# Sequence Changes in a Minibinder Against a DUF503 Domain-Containing Protein

The target is a DUF503 domain-containing protein from the Terrabacteria group.

Target sequence: MVETTVRAIVGLLSVDLFISDALTLKDRRRVVKSLLDRLANRHNVAVADLGPDRANQATLAVTTVANEESHVHRVLDAALRLIKSEPRAVCESSSIEII

Starting binder, 71 residues: SNDDDNKEAIEFLLAAAQDILAYLSGKEVDDNFTVEVDGDNVTVTKGDGIAMIPISQAETLAEALKEALEQ

This is the structural model for those sequences.
Amino acid sequence: MVETTVRAIVGLLSVDLFISDALTLKDRRRVVKSLLDRLANRHNVAVADLGPDRANQATLAVTTVANEESHVHRVLDAALRLIKSEPRAVCESSSIEII
Amino acid sequence: SNDDDNKEAIEFLLAAAQDILAYLSGKEVDDNFTVEVDGDNVTVTKGDGIAMIPISQAETLAEALKEALEQ
């Protein structure tokens, strides 16, 4: 039994991307993998690509765990900024939620 | 809405974190995924999906995501 009283706070950033120059799933994989690598290596986050329905689209999930809501927001805002800086993809929608 | 998409993402990340923890503890793991350790992160590929999770966070993340799904 954990006697620690502080519950971990989890945030979830969900992003829908349009990958404008992707003609094949290989093209998609190159862009998405580059993003996942940068996100995971530059920020304290877990990241996922849930898989493609088509080459020009991706839904990414980014999570972080912290003991304060403000820290969660800071990390996920930075992650979103990184995603929006990617010139090969357009962010079509995004949301951050405390879950 | 994004509620269904969020649940799918949480479930995928929870499963990936649990697979990483099982792999690191030396237990038999399912044949239908691959695990690649790269420095401080572990990459799990399951079907068409891929997750990258910091090794140091896998246990805490799994516990937190499980709690989130139970609410």
């Amino acid at each position: 039994m954990v006697e620690t009283t502080v519950r971990a706070i989890v945030g979830l950033l969900s992003v829908d991307l349009f990958i404008s120059d992707a003609l094949t799933l290989k093209d998609r994989r190159r862009v998405v993998k580059s993003l996942l690598d940068r996100l995971a290596n530059r920020h304290n986050v877990a990241v996922a690509d849930l898989g493609p329905d088509r080459a020009n689209q991706a839904t990414l999930a980014v999570t972080t765990v912290a003991n304060e809501e403000s820290h969660v927001h800071r990390v996920l805002d930075a992650a979103l900024r990184l995603i929006k800086s990617e010139p090969r993809a357009v962010c079509e929608s995004s949301s951050i939620e405390i879950i | 809405s994004n509620d269904d998409d969020n649940k799918e993402a949480i479930e995928f990340l929870l499963a990936a974190a649990q697979d990483i923890l099982a792999y690191l503890s030396g237990k038999e793991v399912d044949d239908n995924f691959t695990v690649e350790v790269d420095g401080d992160n572990v990459t799990v590929t399951k079907g068409d999906g891929i997750a990258m999770i910091p090794i140091s966070q896998a246990e805490t993340l799994a516990e937190a995501l499980k709690e989130a799904l139970e609410q």

All structures here are models, and every effect on binding is judged by computation on the modelled interface, not by experiment.

## 1. Positions 3, 13, 50 and 65

The first step combines four mutations: serine in place of Asp3, methionine in place of Leu13, phenylalanine in place of Ile50 and aspartate in place of Leu65. In helix 1, Asp3 lies near target Glu97, a like charge, and Leu13 rests against target Ala48 and Thr63. Ile50, in strand 3, covers target Leu36 and pairs through its backbone with target Asp49. Leu65, in helix 2, only grazes target Val10 and Ile99.

The four-fold variant is predicted to bind the target worse, so the starting design remains the baseline. Met13 and Phe50 both reach more target residues than before, but Asp65 reaches none, and neighbouring Ala64 and Ala68 lose their contacts with target Val10 and Ile99. A charge at this greasy edge is a plausible cost, though the step does not isolate it.

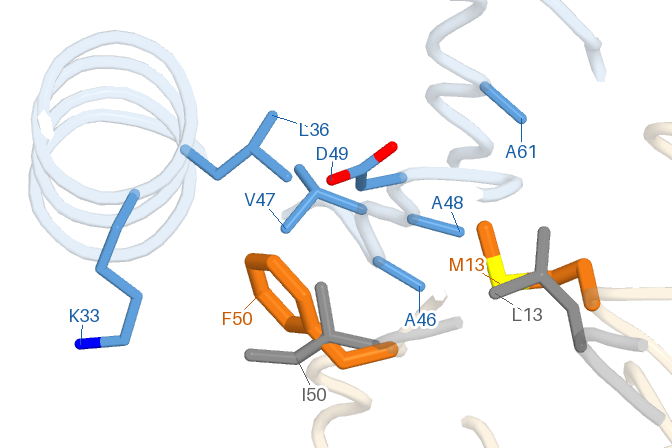
Phenylalanine in place of Ile50 and methionine in place of Leu13 (old side chains gray, new ones orange), with target Lys33, Leu36, Ala46, Val47, Ala48, Asp49 and Ala61 in blue. Here and below, any dashes link polar atoms that lie close in one sampled model; the description keeps to bonds found in a majority of the models.

## 2. Positions 9, 12, 65 and 67

Here valine replaces Ala9, glutamate replaces Phe12, alanine replaces Leu65 and arginine replaces Glu67. Phe12, in helix 1, lies against target Ala48 and Leu50. Ala9, one turn earlier, makes only slight contact with target Leu50 and Ala61, and Glu67, in helix 2, touches nothing.

The variant is modelled as engaging the target far less strongly than the baseline, which stays in place. Val9 gains target Leu12 and Leu50, but Glu12 keeps only Leu50, Arg67 sits beside target Arg7, and the unchanged Leu13 loses target Ala48 and Thr63. Putting a charge where an aromatic ring met nonpolar residues probably contributes.

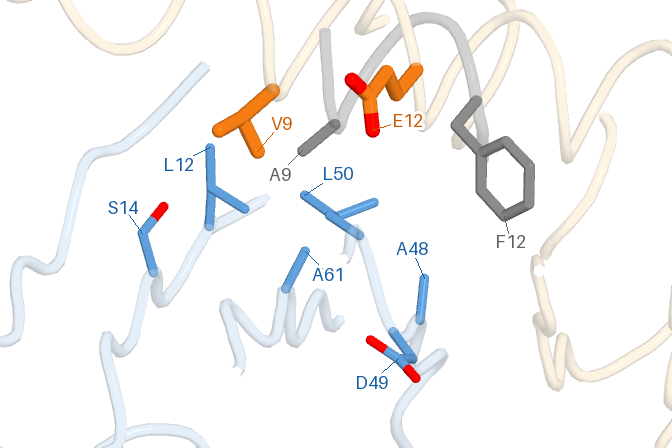
Valine in place of Ala9 and glutamate in place of Phe12, with target Leu12, Ser14, Ala48, Asp49, Leu50 and Ala61.

## 3. Positions 2, 49, 51 and 57

This step places tryptophan at both Asn2 and Gly49, leucine at Ala51 and serine at Gln57. Asn2, at the start of helix 1, has no steady partner; Gly49 and Ala51, in strand 3, have only marginal contacts; Gln57, in a loop, hydrogen-bonds to target Asn44.

Compared with the baseline, these four mutations are predicted to reduce affinity for the target, and they are not carried forward. Trp2 does gain target Leu12, Ser14 and Leu50, Trp49 bonds to the backbone of target Leu50, and Ser57 keeps the bond to Asn44. Leu13, however, again loses target Ala48 and Thr63. The added bulk may disturb that core contact.

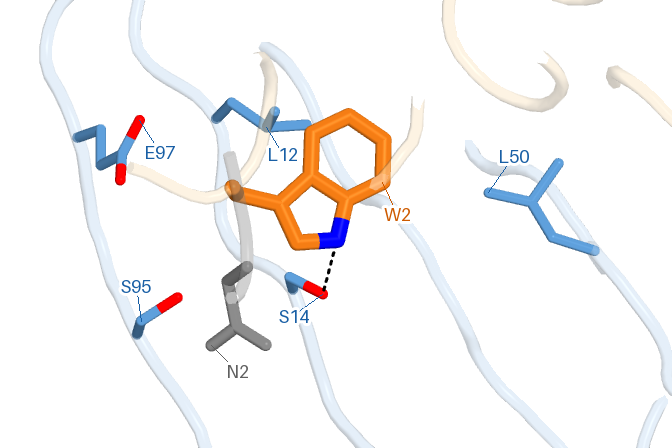
Tryptophan in place of Asn2, with target Leu12, Ser14, Leu50, Ser95 and Glu97.

## 4. Positions 4 and 10

Glutamate replaces Asp4 and leucine replaces Ile10, both in helix 1. Asp4 has no steady target contact, while Ile10 rests against target Leu12 and Ile99.

The double variant is predicted to bring no gain and no loss in binding, and the baseline stands. Leu10 meets the same two target residues and Glu4 still meets none. Similar size and greasiness probably explain the tolerance at position 10.

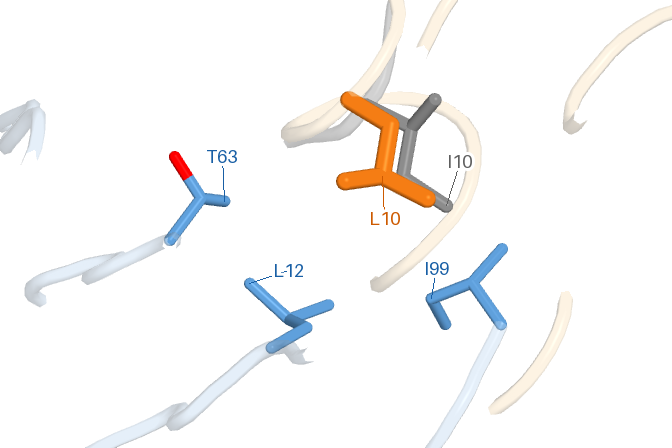
Leucine in place of Ile10, with target Leu12, Thr63 and Ile99.

## 5. Positions 43 and 50

Glutamate replaces Thr43, in strand 2, which has no steady contact, and methionine replaces Ile50, which covers target Leu36.

The variant is modelled as engaging the target about as strongly as the baseline, which is retained. Glu43 forms a salt bridge with target Lys33, and Met50 touches Lys33 as well as Leu36 while keeping its backbone pairing. Met52 loses target Val47, which may offset part of the gain.

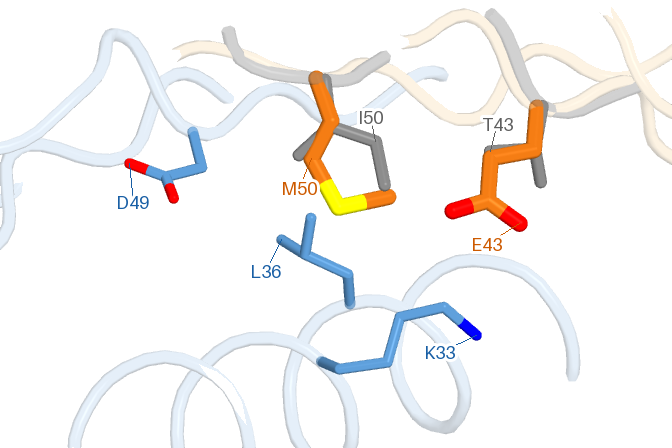
Methionine in place of Ile50 and glutamate in place of Thr43, with target Lys33, Leu36 and Asp49.

## 6. Positions 7 and 49

Arginine replaces both Lys7, a helix 1 residue without a steady target contact, and Gly49, which only brushes target Asp49, Leu50 and Gly51.

Compared with the baseline, the pair is predicted to preserve affinity for the target, and the baseline does not change. Arg49 now lies against target Leu50 and hydrogen-bonds to its backbone. Meanwhile binder Asp48 moves from target Pro52 towards Asp53, a like charge that may cancel the benefit.

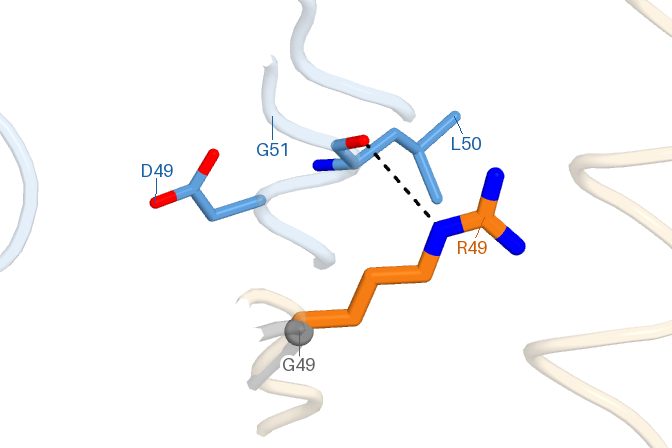
Arginine in place of Gly49, with target Asp49, Leu50 and Gly51.

## 7. Positions 10 and 52

Leucine replaces Ile10 again, now together with leucine in place of Met52. Met52, in strand 3, covers target Leu36, Asp37, Ala40 and Val47, and pairs with Val47 through its backbone.

The variant is predicted to bind neither better nor worse, and the baseline holds. Leu52 keeps the backbone pairing and every side-chain contact except Val47. The exchange of one nonpolar side chain for another is apparently well absorbed.

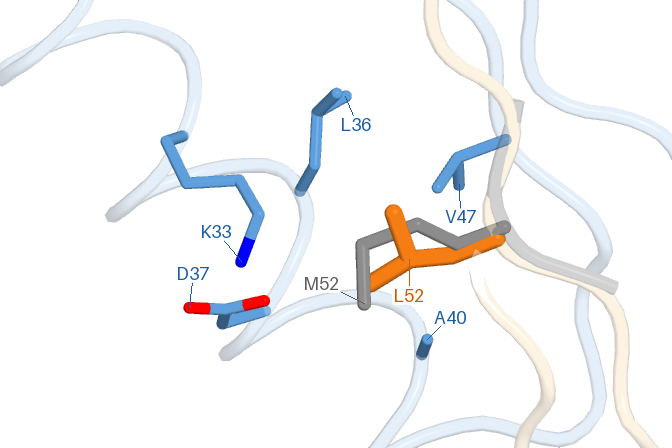
Leucine in place of Met52, with target Lys33, Leu36, Asp37, Ala40 and Val47.

## 8. Positions 50 and 68

Aspartate replaces Ile50, the residue over target Leu36, and isoleucine replaces Ala68, which touches target Ile99 from helix 2.

The variant is modelled as engaging the target about as strongly as the baseline, which is kept. Asp50 gives up Leu36 for a salt bridge with target Arg29, but sits near target Asp49; Ile68 adds target Val10. Favourable and unfavourable charge contacts may roughly balance at position 50.

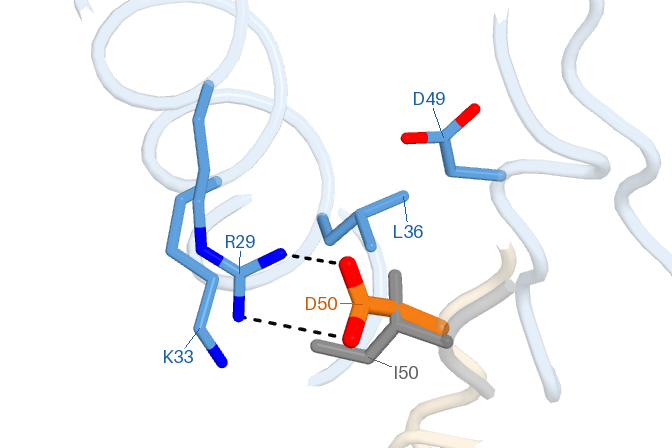
Aspartate in place of Ile50, with target Arg29, Lys33, Leu36 and Asp49.

## 9. Positions 43 and 61

Glutamate replaces Thr43 once more, alongside tyrosine in place of Leu61. Leu61, in helix 2, rests only against target Val65.

Compared with the baseline, the two mutations are predicted to enhance affinity for the target, and both are carried forward. Tyr61 hydrogen-bonds to the backbone of target Asn44 and Ala46 and lies against Val45, Ala46, Thr64 and Val65, while Glu43 again bridges to Lys33. Since Glu43 brought no gain in step 5, Tyr61, both aromatic and polar, is the likelier source, though it is not tested alone.

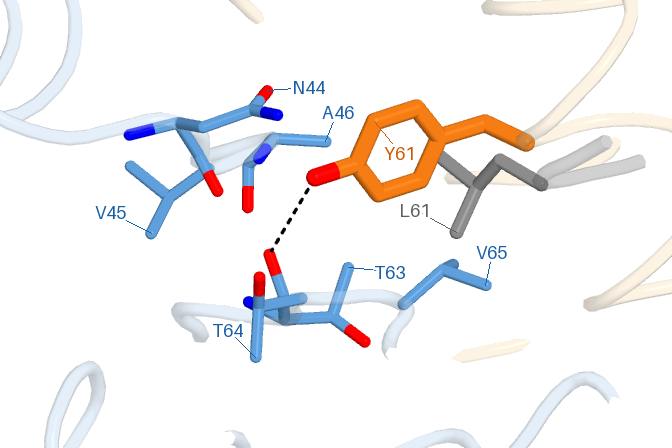
Tyrosine in place of Leu61, with target Asn44, Val45, Ala46, Thr63, Thr64 and Val65.

## 10. Positions 31, 49, 50 and 52

Proline replaces Asp31, a loop residue away from the target; arginine replaces Gly49, methionine replaces Ile50 and leucine replaces Met52. In the new baseline, Gly49 grazes target Asp49, Ile50 covers Leu36, and Met52 covers Leu36, Asp37 and Ala40.

The four-fold variant is predicted to bind the target better, and it becomes the baseline. Arg49 bonds to the backbone of target Leu50, Met50 extends to Lys33 and Asp49, and Leu52 keeps its predecessor's contacts. The three strand mutations each appeared in an earlier pair without gain, so the benefit may lie in their combination or in Pro31, whose contribution the contacts cannot show.

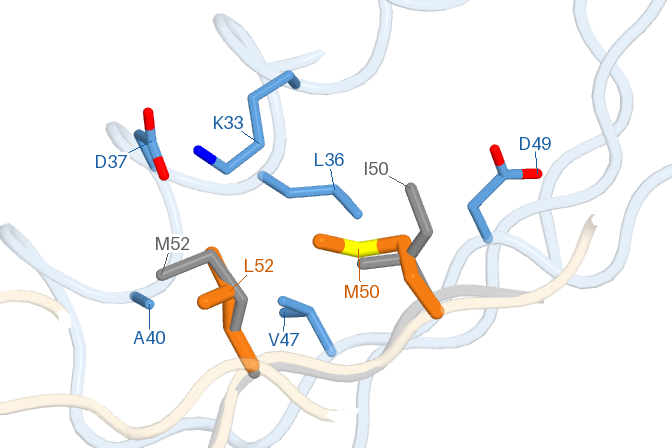
Leucine in place of Met52 and methionine in place of Ile50, with target Lys33, Leu36, Asp37, Ala40, Val47 and Asp49.

## 11. Positions 13, 54, 61 and 64

Isoleucine replaces Leu13, leucine replaces Pro54, tryptophan replaces Tyr61 and methionine replaces Ala64. Leu13 touches target Ala46, Ala48 and Thr63; Pro54, in strand 3, makes slight contact around Val45; Ala64, in helix 2, meets Val65. Tyr61 spans Asn44 to Ala46 and Thr63 to Val65, with several hydrogen bonds.

The variant is modelled as engaging the target far less strongly than the baseline, which remains. The model does not settle on a reliable placement, so no new contacts can be read. Added bulk in helix 2 may be poorly accommodated, but no single mutation can be blamed.

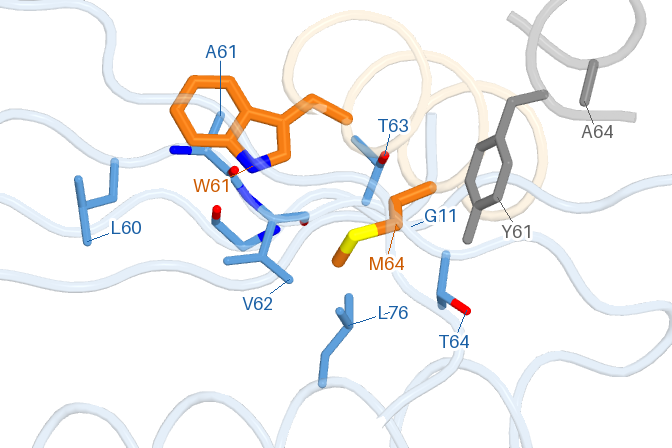
Tryptophan in place of Tyr61 and methionine in place of Ala64, laid onto the earlier design's pose, with target Gly11, Leu13, Leu60, Ala61, Val62, Thr63, Thr64 and Leu76.

## 12. Positions 13 and 51

Threonine replaces Leu13, which touches target Ala46, Ala48 and Thr63, and phenylalanine replaces Ala51, which only brushes Val47 and Ala48.

Compared with the baseline, the pair is predicted to reduce affinity for the target by a large margin, and it is dropped. Thr13 retains only a faint contact with Thr63, while Phe51 gains Ala46. Elsewhere, the Asn2 bond to target Glu97 and the Asp38 salt bridge to Lys33 disappear. A smaller, more polar side chain probably fills the nonpolar site at position 13 poorly.

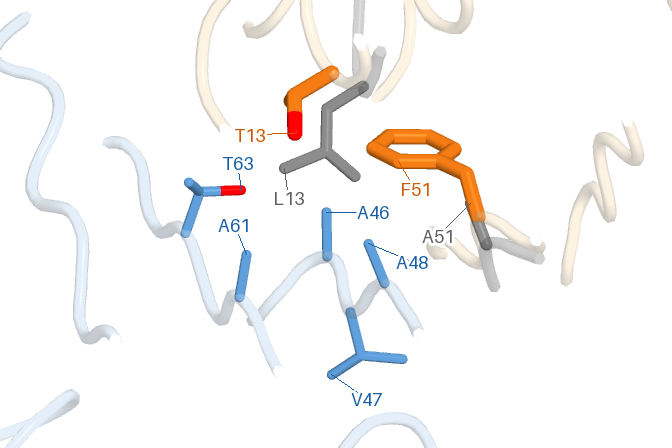
Threonine in place of Leu13 and phenylalanine in place of Ala51, with target Ala46, Val47, Ala48, Ala61 and Thr63.

## 13. Positions 10 and 27

Leucine replaces Ile10, which still covers target Leu12 and Ile99, and glutamate replaces Lys27, a loop residue without a target contact.

The variant is predicted to bring neither gain nor loss in binding, so the baseline is unchanged. Leu10 keeps both contacts and Glu27 makes none, though Asn6 loses Ile99. The close likeness of the two side chains at position 10 fits this result.

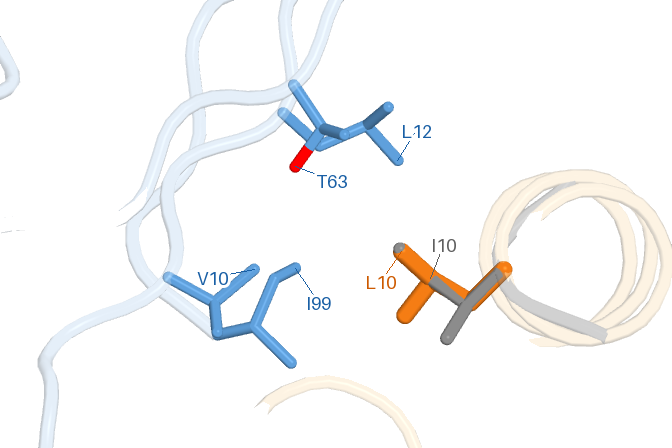
Leucine in place of Ile10, with target Val10, Leu12, Thr63 and Ile99.

## 14. Positions 6, 13, 48 and 64

Tyrosine replaces Asn6, alanine replaces Leu13, asparagine replaces Asp48 and glycine replaces Ala64. Asn6, in helix 1, rests against target Leu12 and Ile99 and hydrogen-bonds to Glu97. Leu13 and Ala64 have the contacts described in step 11, and Asp48, in a loop, only grazes target residues 49 to 53.

The variant is modelled as engaging the target far less strongly than the baseline, which is retained. Once more no dependable placement emerges, so the new contacts are unknown. Loss of nonpolar bulk at position 13 is one possible cause among four.

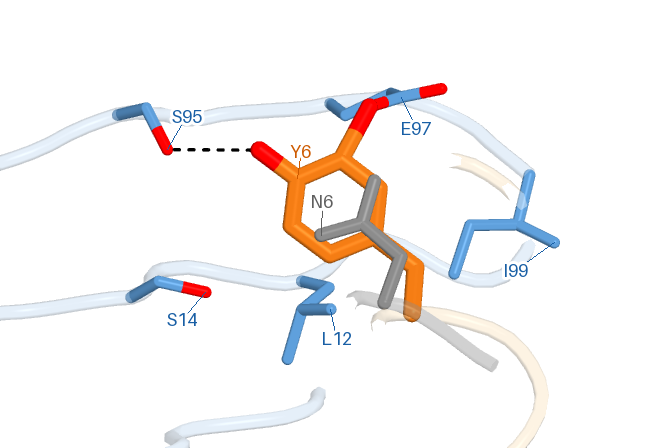
Tyrosine in place of Asn6, with target Leu12, Ser14, Ser95, Glu97 and Ile99.

## 15. Positions 2, 6, 64 and 68

Arginine replaces Asn2, phenylalanine replaces Asn6, threonine replaces Ala64 and phenylalanine replaces Ala68. Both asparagines hydrogen-bond to target Glu97; Ala64 meets Val65 and Ala68 meets Ile99.

Compared with the baseline, these mutations are predicted to reduce affinity for the target, and none is kept. Arg2 bonds to Ser95 instead, Phe6 touches Leu12, Glu97 and Ile99 without a hydrogen bond, Thr64 shifts to Val10, and Phe68 keeps Ile99. Losing both hydrogen bonds to Glu97 may be part of the cost.

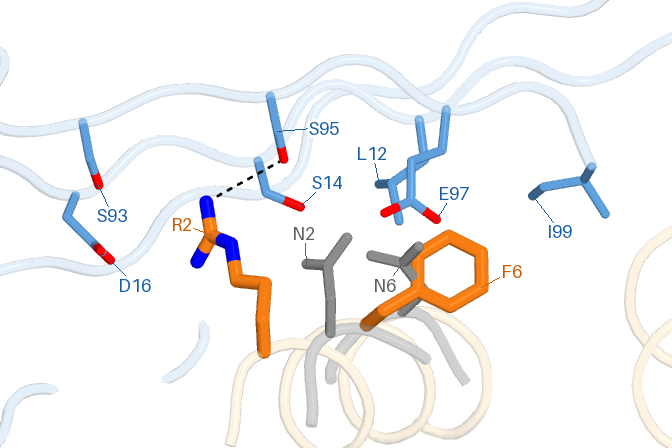
Phenylalanine in place of Asn6 and arginine in place of Asn2, with target Leu12, Ser14, Asp16, Ser93, Ser95, Glu97 and Ile99.

## 16. Positions 61 and 71

Arginine replaces Tyr61, with its broad set of contacts, and serine replaces Gln71, a tail residue that only brushes target Ile99.

The variant is predicted to bind the target worse, and the baseline stays. Arg61 keeps a hydrogen bond to Asn44 and contact with Val45, but loses the rest; Ser71 touches nothing. Arginine is polar but lacks the aromatic ring, which probably matters here.

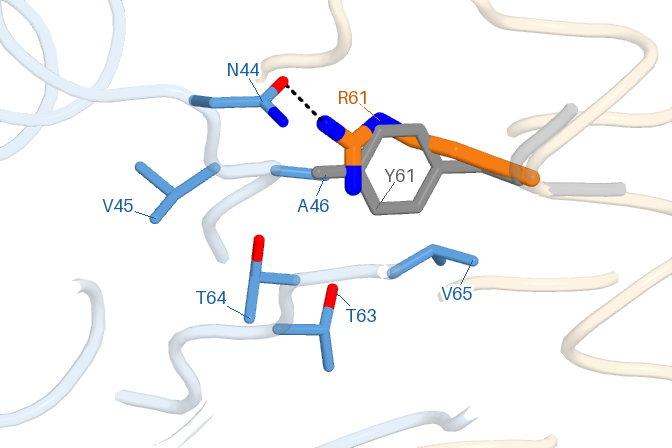
Arginine in place of Tyr61, with target Asn44, Val45, Ala46, Thr63, Thr64 and Val65.

## 17. Positions 49, 50, 52 and 61

Aspartate replaces Arg49, glutamate replaces Met50, methionine replaces Leu52 and leucine replaces Tyr61. Their contacts are those gained or kept in steps 9 and 10.

The variant is modelled as engaging the target less strongly than the baseline. Asp49 loses the bond to the backbone of Leu50, and Leu61 only grazes Ala46, Thr63 and Val65. Glu50 does gain salt bridges with Arg29 and Lys33, while Met52 keeps just Ala40 and its backbone pairing. The lost tyrosine hydrogen bonds are a likely factor, not an isolated one.

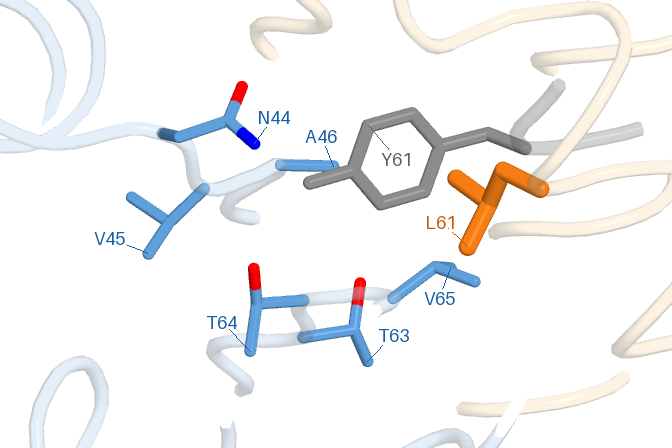
Leucine in place of Tyr61, with target Asn44, Val45, Ala46, Thr63, Thr64 and Val65.

## The final design and what the target favors

The best design overall is the variant from step 10, predicted to bind better than the start.

Final binder: SNDDDNKEAIEFLLAAAQDILAYLSGKEVDPNFTVEVDGDNVEVTKGDRMALIPISQAETYAEALKEALEQ

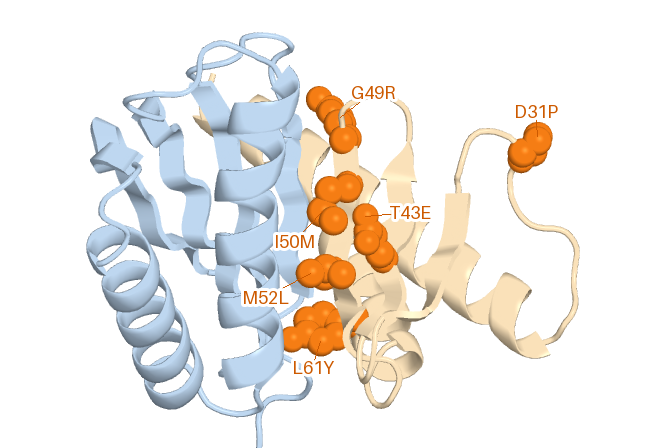
The whole final complex, with the target in pale blue, the binder in pale orange and the side chains that differ from the start as orange spheres.

The predictions favor a nonpolar face on helix 1. Position 10 accepts isoleucine or leucine against Leu12 and Ile99. Leucine is the best residue tried at position 13, and phenylalanine at position 12, although their replacements were always tested in company. Asn6 suits a mixed site beside Glu97; larger aromatics there appear only in losing combinations.

On helix 2, position 61 favors tyrosine, which joins an aromatic ring to hydrogen bonding along target residues 44 to 46 and 63 to 65. Leucine, arginine and tryptophan all fare worse, though never alone. Small Ala64 also seems preferable to the alternatives tried.

In strand 3, position 52 wants a nonpolar side chain, leucine or methionine. Position 50 is more tolerant, and Arg49 and Met50 help only within the step 10 combination. Glu43 offers a salt bridge to Lys33 at no predicted cost. The predictions advise against charge at position 12, and against trading Leu13 for a smaller or more polar residue.